# Designing a minibinder against a STAS/SEC14 domain

An arginine near the start of a target helix marks this site, its side chain held by backbone hydrogen bonds from the binder. The target is a STAS/SEC14 domain-containing protein from Hyphomicrobiales, and the binder is a 65-residue miniprotein with three helices. All structures and outcomes here are computed predictions, and none has been measured.

Target sequence: MISFSIRGDGIIHLHLCPPYAETDEESYLAALDRIGEIERPYAMVVDISGHVHLSREGELRQAAWAKRTRTQISAHCLAVALVRETPNPRSQQSFSRLWNIPVHVTSDSDEAMRFATGHLPASGKRP

Starting binder: GLSEEEKKLLEALKIYKAFKKRFHEASSDETIEEVYSAEEMKEAAEAMGMSVEDFYLYALVSLLN

Predicted complex (target, then binder):
Amino acid sequence: MISFSIRGDGIIHLHLCPPYAETDEESYLAALDRIGEIERPYAMVVDISGHVHLSREGELRQAAWAKRTRTQISAHCLAVALVRETPNPRSQQSFSRLWNIPVHVTSDSDEAMRFATGHLPASGKRP
Amino acid sequence: GLSEEEKKLLEALKIYKAFKKRFHEASSDETIEEVYSAEEMKEAAEAMGMSVEDFYLYALVSLLN
């Protein structure tokens, strides 16, 4: 299952979890394309459960996406939080250096959300 | 036995898996360029049939998966 949402406060939430369907690869890659088109300030929370298996074609499309969007993400994305069952600190360093932005990897979705919202511009207090 | 094409594919997969494993095991202070020599990057990219730049991004974004 792939879910993708854009919140009014500027949080992009991409959630990948089992059970995975045949169409989930295209839905995931389409969500990546939509993220790369955002030209306003935002922060991402990317939550991935289980094992995501892209086809070789899907992996190539993901890499092409990263190459094509690198400058636009660096200019508009203020922070990325990755939620993983087994967090890998190398992912944190790698994506932070790729985009030159704060990146946090954690197994705690509430921590990830706090990290992402903490980097959004202060727009006033919200209840 | 295996054809020459099949042997090349198996070698490419071994190189990629070793590259990915080493990348995951490297310290957080190291860049990709500090973990891998230019020769290692070139060899892996050639085995996968892509430029070094494209292979770098291919390997890096696979950390999302």

The arginine is target Arg90, met by binder Phe23 and the loop after helix 1. Binder helix 3 lies across the target helices bearing Glu59 to Lys67 and Ser94 to Leu98. Every mutation is in the binder, and each design is built on and compared with the running best, initially the starting binder.

## Helix 3 and the loop around target Arg90

Ile32→Gln/Leu60→Tyr/Val61→Trp in the binder is predicted to weaken binding. Beforehand, Leu60 rests against target Ser94, Phe95 and Leu98, Val61 meets target Gln62 and Ala63, and Ile32 has no lasting contact. The mutant cannot be placed reliably on the target. Neighbouring aromatic rings may crowd this face of helix 3, though no mutation is tested alone.

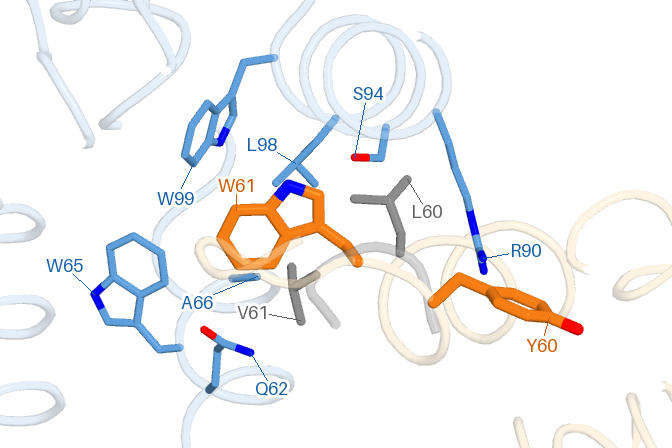
Val61→Trp and Leu60→Tyr near target Gln62, Trp65, Ser94 and Leu98, with old side chains in gray, new ones in orange and target residues in blue. The close-ups each come from a single predicted structure, whose polar contacts are dashed; a bond that most other predictions lack is treated as absent in the text.

Applied to the running best, Glu30→Ile/Thr31→Ser/Leu60→Ala disfavors binding in the model. Glu30 had offered its backbone to target Arg90, and Thr31 had leaned on target Arg97. No dependable arrangement emerges for the mutant. Removing an acid near arginines and shrinking the side chain at 60 are both plausible costs.

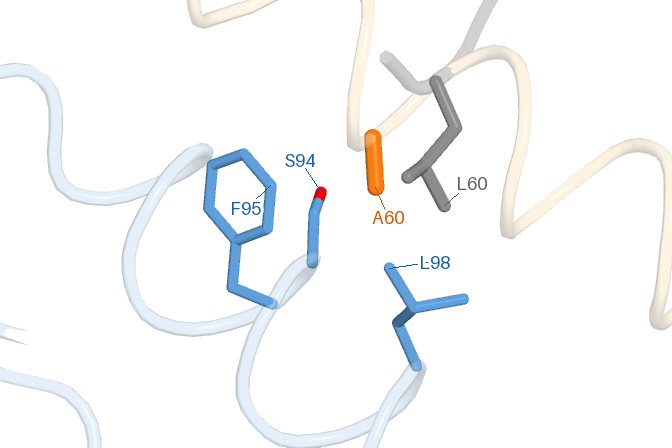
Leu60→Ala beside target Ser94, Phe95 and Leu98.

The Leu60→Gln/Val61→Leu variant is expected to bind about equally well, and is not kept. Gln60 exchanges leucine's nonpolar contacts for a hydrogen bond to target Ser94. Leu61 reaches target Ala66 and Phe95 but lacks valine's backbone hydrogen bond to Gln62. The gains and losses may cancel.

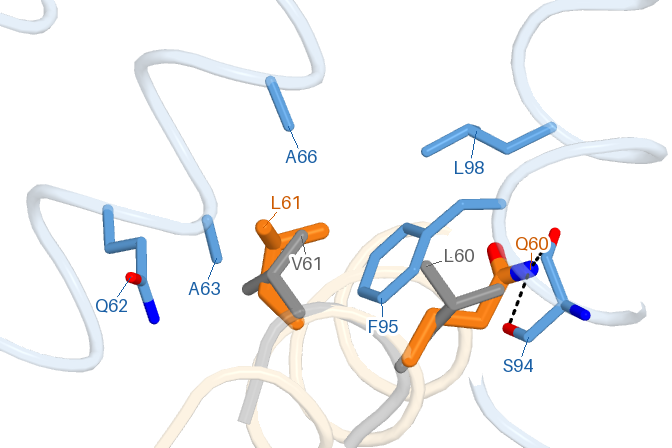
Val61→Leu and Leu60→Gln among target Gln62, Ala66, Ser94 and Phe95.

Introducing Ser27→Gly/Asp54→Ser/Ser62→Gly lowers the predicted affinity. Serine cannot replace the salt bridge from Asp54 to target Lys67. The glycines may also loosen helix 3 and the loop, where the Ser27 backbone had bonded to target Arg90. These are inferences, since the mutant's position is uncertain.

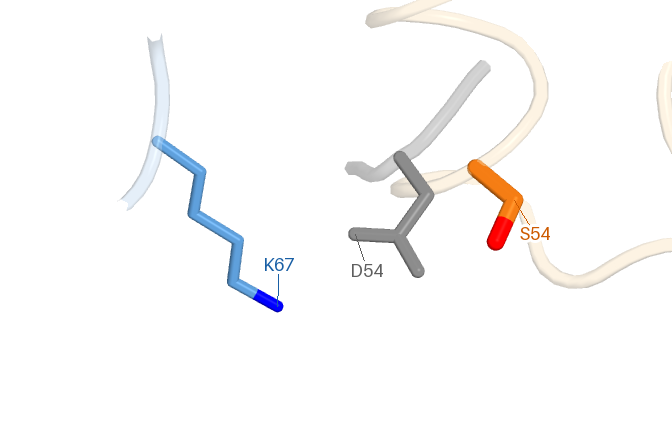
Asp54→Ser beside target Lys67, with the variant laid onto the earlier design's pose.

The computed outcome of Phe23→Ile/Ala26→Leu/Glu53→Lys is a less stable complex. Phe23 had lain against target Arg90, which Ala26 only grazed, while Glu53 had no regular partner. The new contacts cannot be read with confidence, but branched isoleucine may cover an arginine less well than a flat ring does.

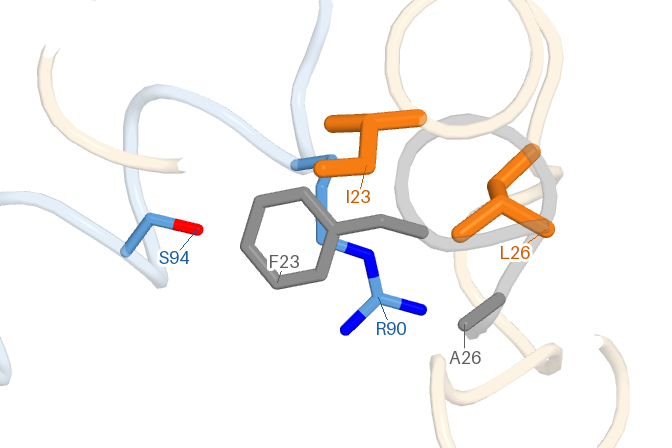
Phe23→Ile and Ala26→Leu near target Arg90 and Ser94.

Ser28→Thr/Glu30→Asp/Ser62→Pro seems binding-neutral in the prediction. Thr28 remains peripheral, Asp30 preserves the backbone bond to target Arg90, and Pro62 meets target Ser91 and Ser94 as the binder shifts. Binder Met48 and Met50 now reach target Leu60, but binder Tyr58 leaves target Glu59. The new seating brings no clear advantage, so the starting binder stays.

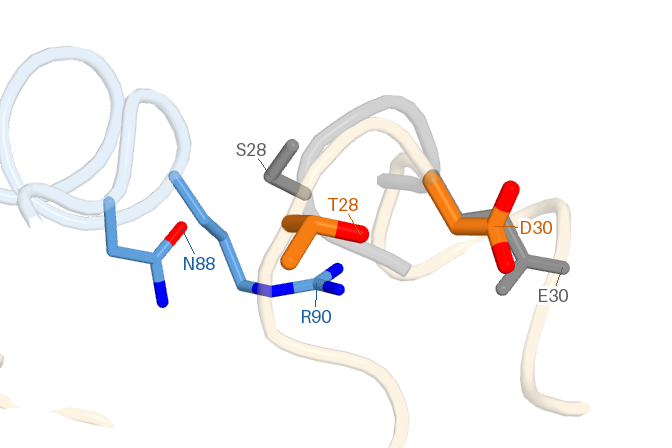
Ser28→Thr and Glu30→Asp near target Asn88 and Arg90, with the old binder laid onto the new pose.

Ser27→Asp/Leu57→Ile strengthens predicted binding and becomes the running best. Asp27 keeps the backbone bond to target Arg90 and adds negative charge nearby. Ile57 retains leucine's contact with target Lys67 and adds Ala66 and Leu98, spanning both target helices. Binder Glu33 also gains a salt bridge to target Arg97, while binder Leu60 loses target Phe95. Either packing or charge could account for the gain.

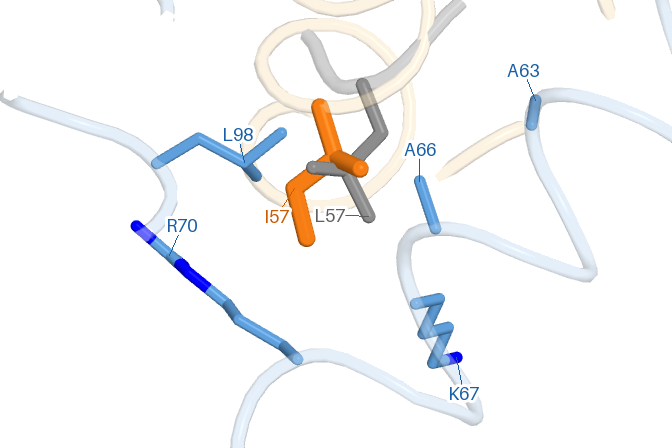
Leu57→Ile among target Ala66, Lys67 and Leu98.

Applied to this running best, Phe23→Leu/Leu60→Gln is modelled as binding-neutral and is set aside. Leu23 touches and bonds to target Arg90 as phenylalanine did. Gln60 stays against target Ser94 and Leu98 and adds a hydrogen bond to the Ser94 backbone, while binder Thr31 slips off target Arg97.

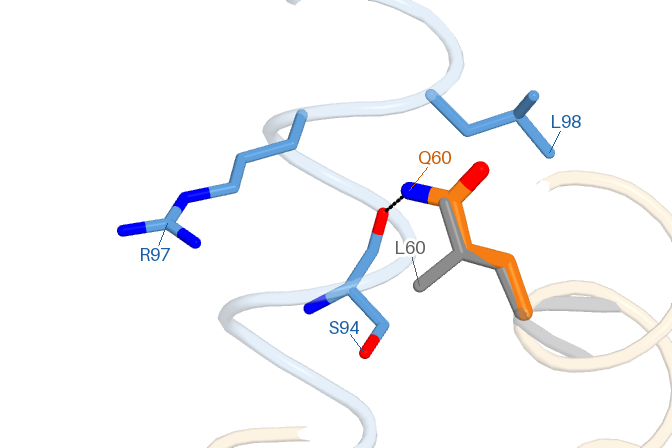
Leu60→Gln beside target Ser94, Arg97 and Leu98.

The Phe23→Ser/Leu60→Gln variant is predicted to bind worse, and it finds no well-defined position on the target. It differs from the previous design only at 23, which isolates serine against leucine. Serine is probably too small and polar to provide the surface on which target Arg90 rests.

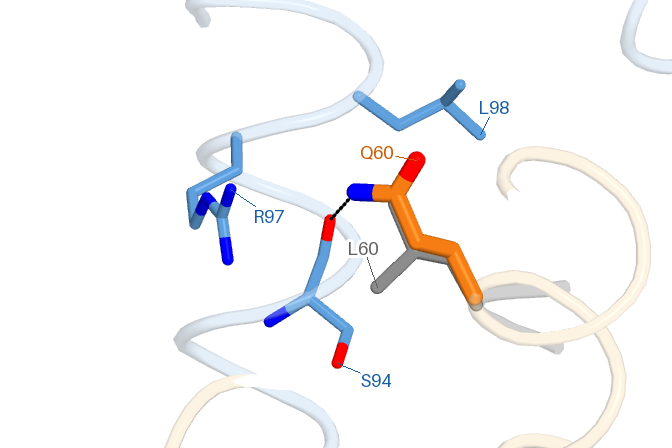
Leu60→Gln in this design, with target Ser94, Arg97 and Leu98.

Introducing Asp29→Ser/Leu64→Gln leaves the computed affinity about the same, and neither mutation is kept. Ser29 turns a glancing contact with target Gln93 into a backbone hydrogen bond, and Gln64 touches target Phe95 as leucine did. Binder Glu30 and Leu63 lose their contacts with target Arg90, perhaps offsetting the new bond.

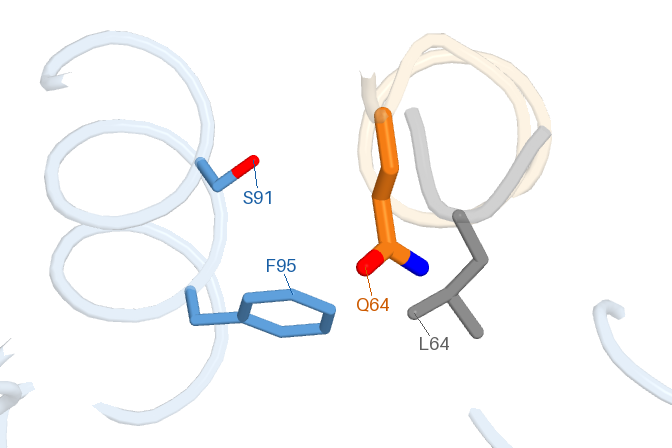
Leu64→Gln near target Ser91 and Phe95, with the old binder laid onto the new pose.

## The helix 1 and helix 3 faces

Leu13→Glu/Tyr16→Arg/Tyr56→Trp stabilizes the modelled complex and is carried forward. On helix 1, Glu13 adds a salt bridge to target Arg56, which leucine only touched. Arg16 pairs with target Glu59, which tyrosine scarcely reached. On helix 3, Trp56 turns a slight brush with target Arg97 into packing against Arg70, Arg97 and Leu98, and binder Glu53 gains a bridge to target Arg70. Matched charges and a broad ring among arginines both make chemical sense, but their shares cannot be separated.

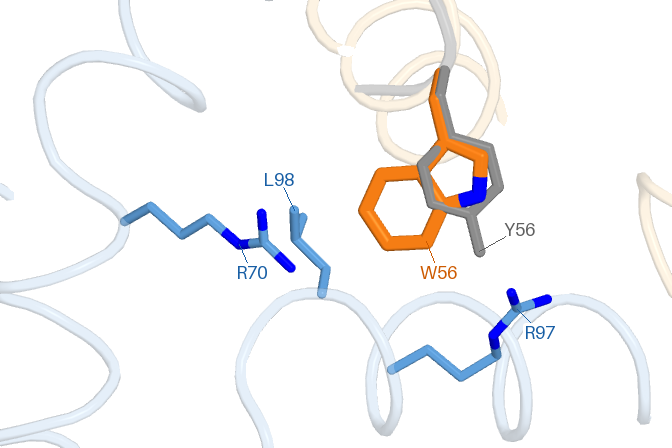
Tyr56→Trp among target Arg70, Arg97 and Leu98.

Applied to the new running best, Glu30→Tyr/Leu60→Pro strongly disfavors predicted binding. Glu30 had bonded to target Arg90 through its backbone and Leu60 had touched target Ser94, but the mutant yields no trustworthy complex. Proline lacks the amide hydrogen a helix uses and may distort helix 3 here, while tyrosine removes a loop charge.

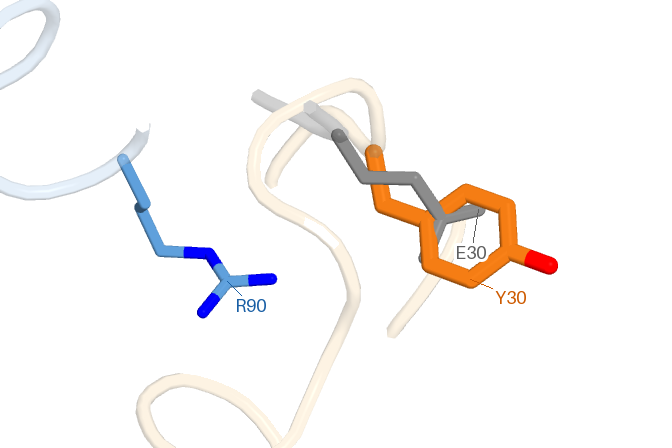
Glu30→Tyr beside target Arg90, with the variant laid onto the earlier design's pose.

The Arg16→Lys/Lys20→Arg/Ala26→Leu variant is expected to bind less well. Lys16 preserves the salt bridge to target Glu59, but Arg20 loses the bridge and packing that Lys20 made there. Leu26 adds side-chain contact with target Arg90, while binder Asp27 loses its bond to that residue. Conserving a charge evidently need not conserve its contact, although the loop changes may also contribute.

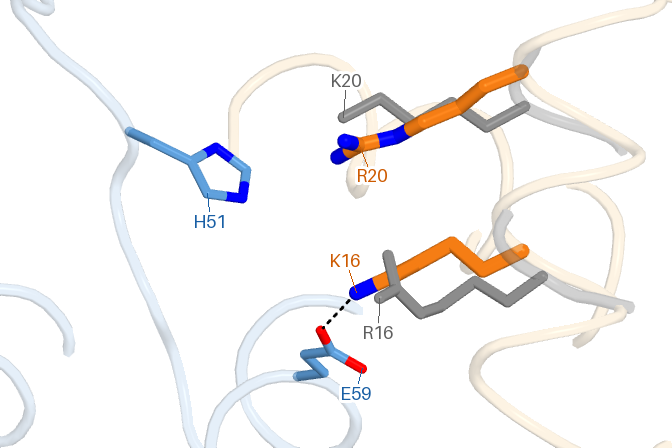
Arg16→Lys and Lys20→Arg near target His51 and Glu59, with the old binder laid onto the new pose.

Introducing Asp27→Ser/Leu60→Gln/Val61→Ala greatly increases predicted affinity, giving a new running best. Gln60 hydrogen-bonds to target Ser94, which leucine only touched, and also reaches Leu98. Ala61 gives up valine's packing against target Gln62 and Ala66 but keeps the backbone bond to Gln62. The restored Ser27 lets go of target Arg90, whose side chain now meets the backbone of binder Ser28, and binder Glu53 loses its bridge.

Earlier designs with Gln60 brought no gain, so context seems to matter. A small neighbour at 61 may let the helix settle better, but the loop change and the inherited mutations could matter too.

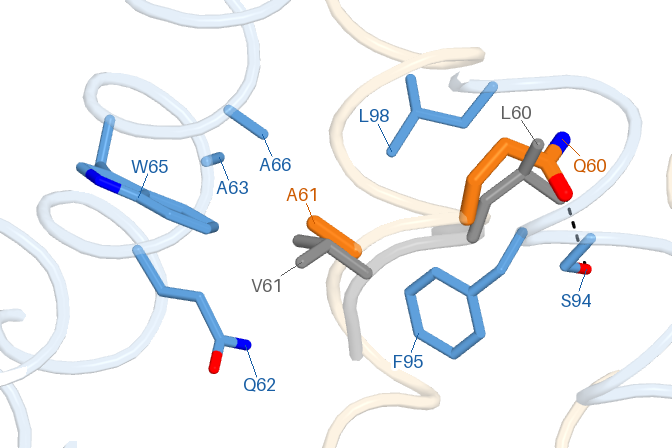
Val61→Ala and Leu60→Gln among target Gln62, Ala66, Ser94 and Leu98.

## The loop and the aromatic contacts

The computed outcome of Thr31→Ser/Ala44→Gly is a destabilized complex. Threonine and serine both merely skim target Gln93 and Arg97, and position 44 on helix 2 has no persistent contact in either form. The loop rearranges, with binder Ala26 and Ser28 losing bonds to target Arg90 as Ser27 gains one. Direct contacts explain little, and glycine may instead weaken helix 2.

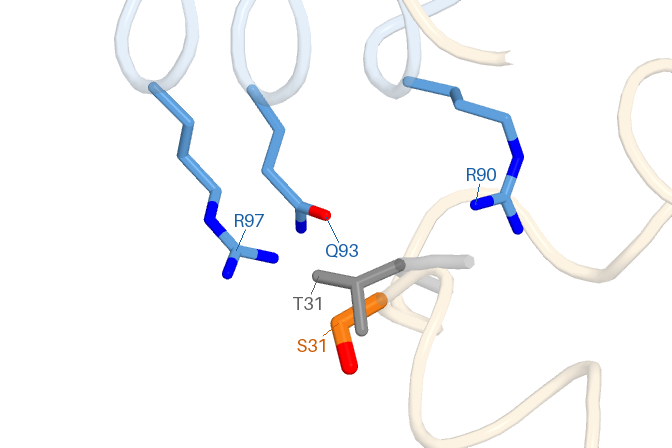
Thr31→Ser near target Arg90, Gln93 and Arg97.

Asp29→Glu/Trp56→Phe/Tyr58→Phe seems to hurt modelled binding severely. Glu29 loses aspartate's contact with target Pro89. Phe56 only brushes target Arg97, giving up tryptophan's reach to Arg70 and Leu98. Phe58 lies against target Glu59 but has no hydroxyl to bond with it, and binder Gln60 loses its bond to target Ser94. Each mutation removes something, so none can be singled out.

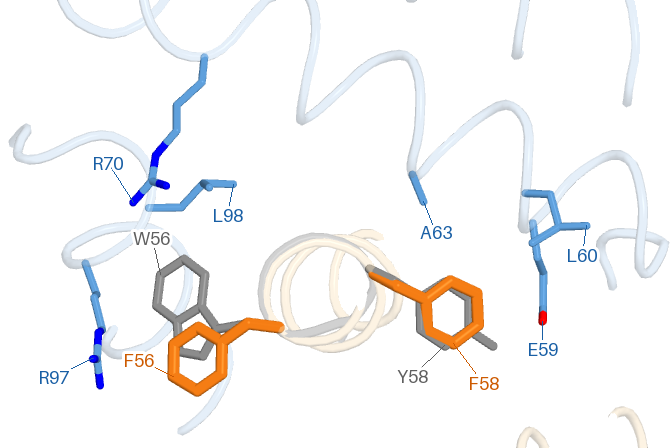
Tyr58→Phe and Trp56→Phe with target Glu59, Ala63, Arg70, Arg97 and Leu98.

Glu5→Ala/Phe23→Leu/Thr31→Ser sharply weakens predicted binding. Position 5 stays off the interface, 31 stays marginal, and Leu23 maintains the contacts with target Arg90. Elsewhere, binder Asp29 leaves target Pro89 and binder Arg16 no longer packs against target Glu59. These changes do not readily explain so large a drop.

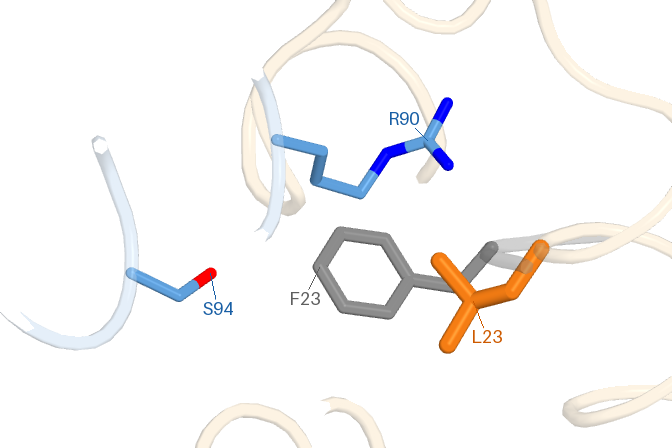
Phe23→Leu beside target Arg90 and Ser94.

Applied to the running best, Phe23→Leu/Thr31→Ser/Tyr58→Phe heavily disfavors binding in the model. Leu23 keeps only its backbone bond to target Arg90, Ser31 remains at the fringe, and Phe58 again forfeits the hydrogen bond to target Glu59. Binder Gln60 also loses target Leu98. The result fits a role for the tyrosine hydroxyl without isolating it.

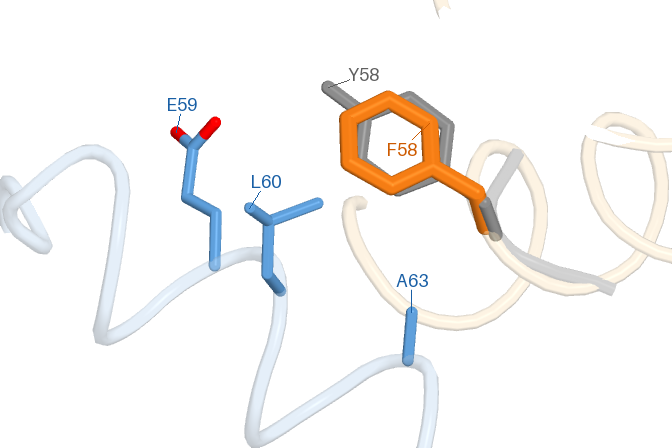
Tyr58→Phe beside target Glu59, Leu60 and Ala63.

The Phe23→Leu/Glu30→Lys variant is predicted to bind far worse. Both positions retain their contacts with target Arg90, but the loop's bonds to it reshuffle and binder Asp29 leaves target Pro89. Lysine may be repelled by the nearby target arginines. Leu23 appeared in a neutral design earlier, so any cost it carries probably depends on its surroundings.

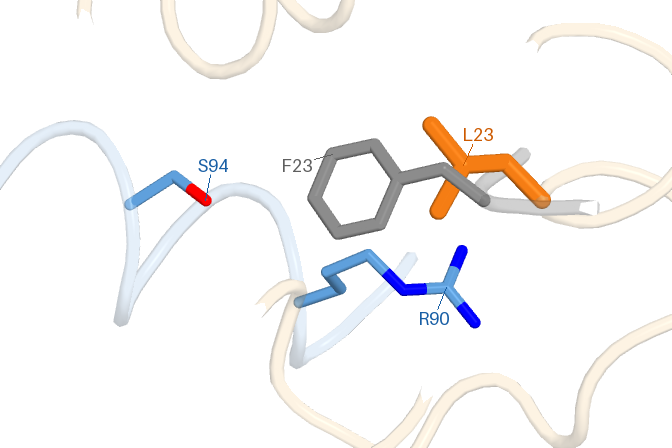
Phe23→Leu in this design, with target Arg90 and Ser94.

## The whole interface

The best design overall is the one produced by Asp27→Ser/Leu60→Gln/Val61→Ala. It is predicted to bind far better than the starting binder, with a confidently modelled interface. Because position 27 returns to serine, its net mutations are Leu13→Glu/Tyr16→Arg/Tyr56→Trp/Leu57→Ile/Leu60→Gln/Val61→Ala.

Final binder: GLSEEEKKLLEAEKIRKAFKKRFHEASSDETIEEVYSAEEMKEAAEAMGMSVEDFWIYAQASLLN

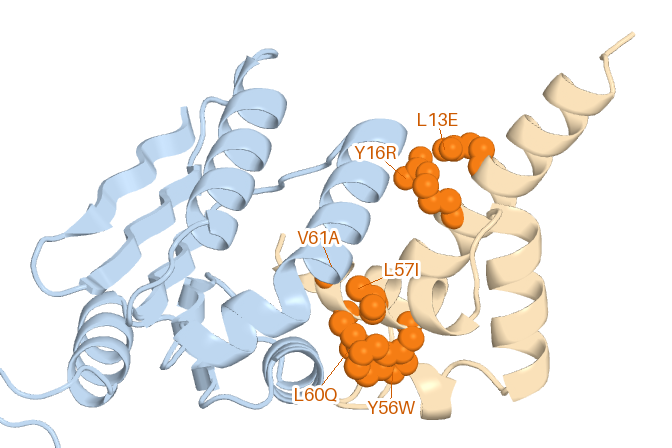
The final complex, with the target in pale blue, the binder in pale orange and side chains that differ from the start as orange spheres.

On helix 3, the predictions favor a broad aromatic at 56 against target Arg70, Arg97 and Leu98, and a branched hydrophobe at 57 against Ala66 and Lys67. They favor glutamine at 60, bonding to target Ser94, together with a small residue at 61. Binder Asp54 and Tyr58 supply polar partners for target Lys67 and Glu59. At the tip, binder Leu63 and Leu64 cover target Phe95, though glutamine at 64 is tolerated in one design, and binder Asn65 bonds to target Tyr28 and Gln62.

On helix 1, the favored arrangement sets Arg16 and Lys20 against target Glu59, whereas the Glu13 bridge is not among the final contacts. Target Arg90 is best served by binder Phe23 and the backbone at 26, 28 and 30, within an acidic loop whose Glu33 pairs with target Arg97.

Most of this evidence comes from combined mutations, and the clearest single warning is against serine at 23. The predictions also lean against paired aromatics at 60 and 61, proline at 60, added glycines, serine at 31, and loss of the acid at 30 or the hydroxyl at 58.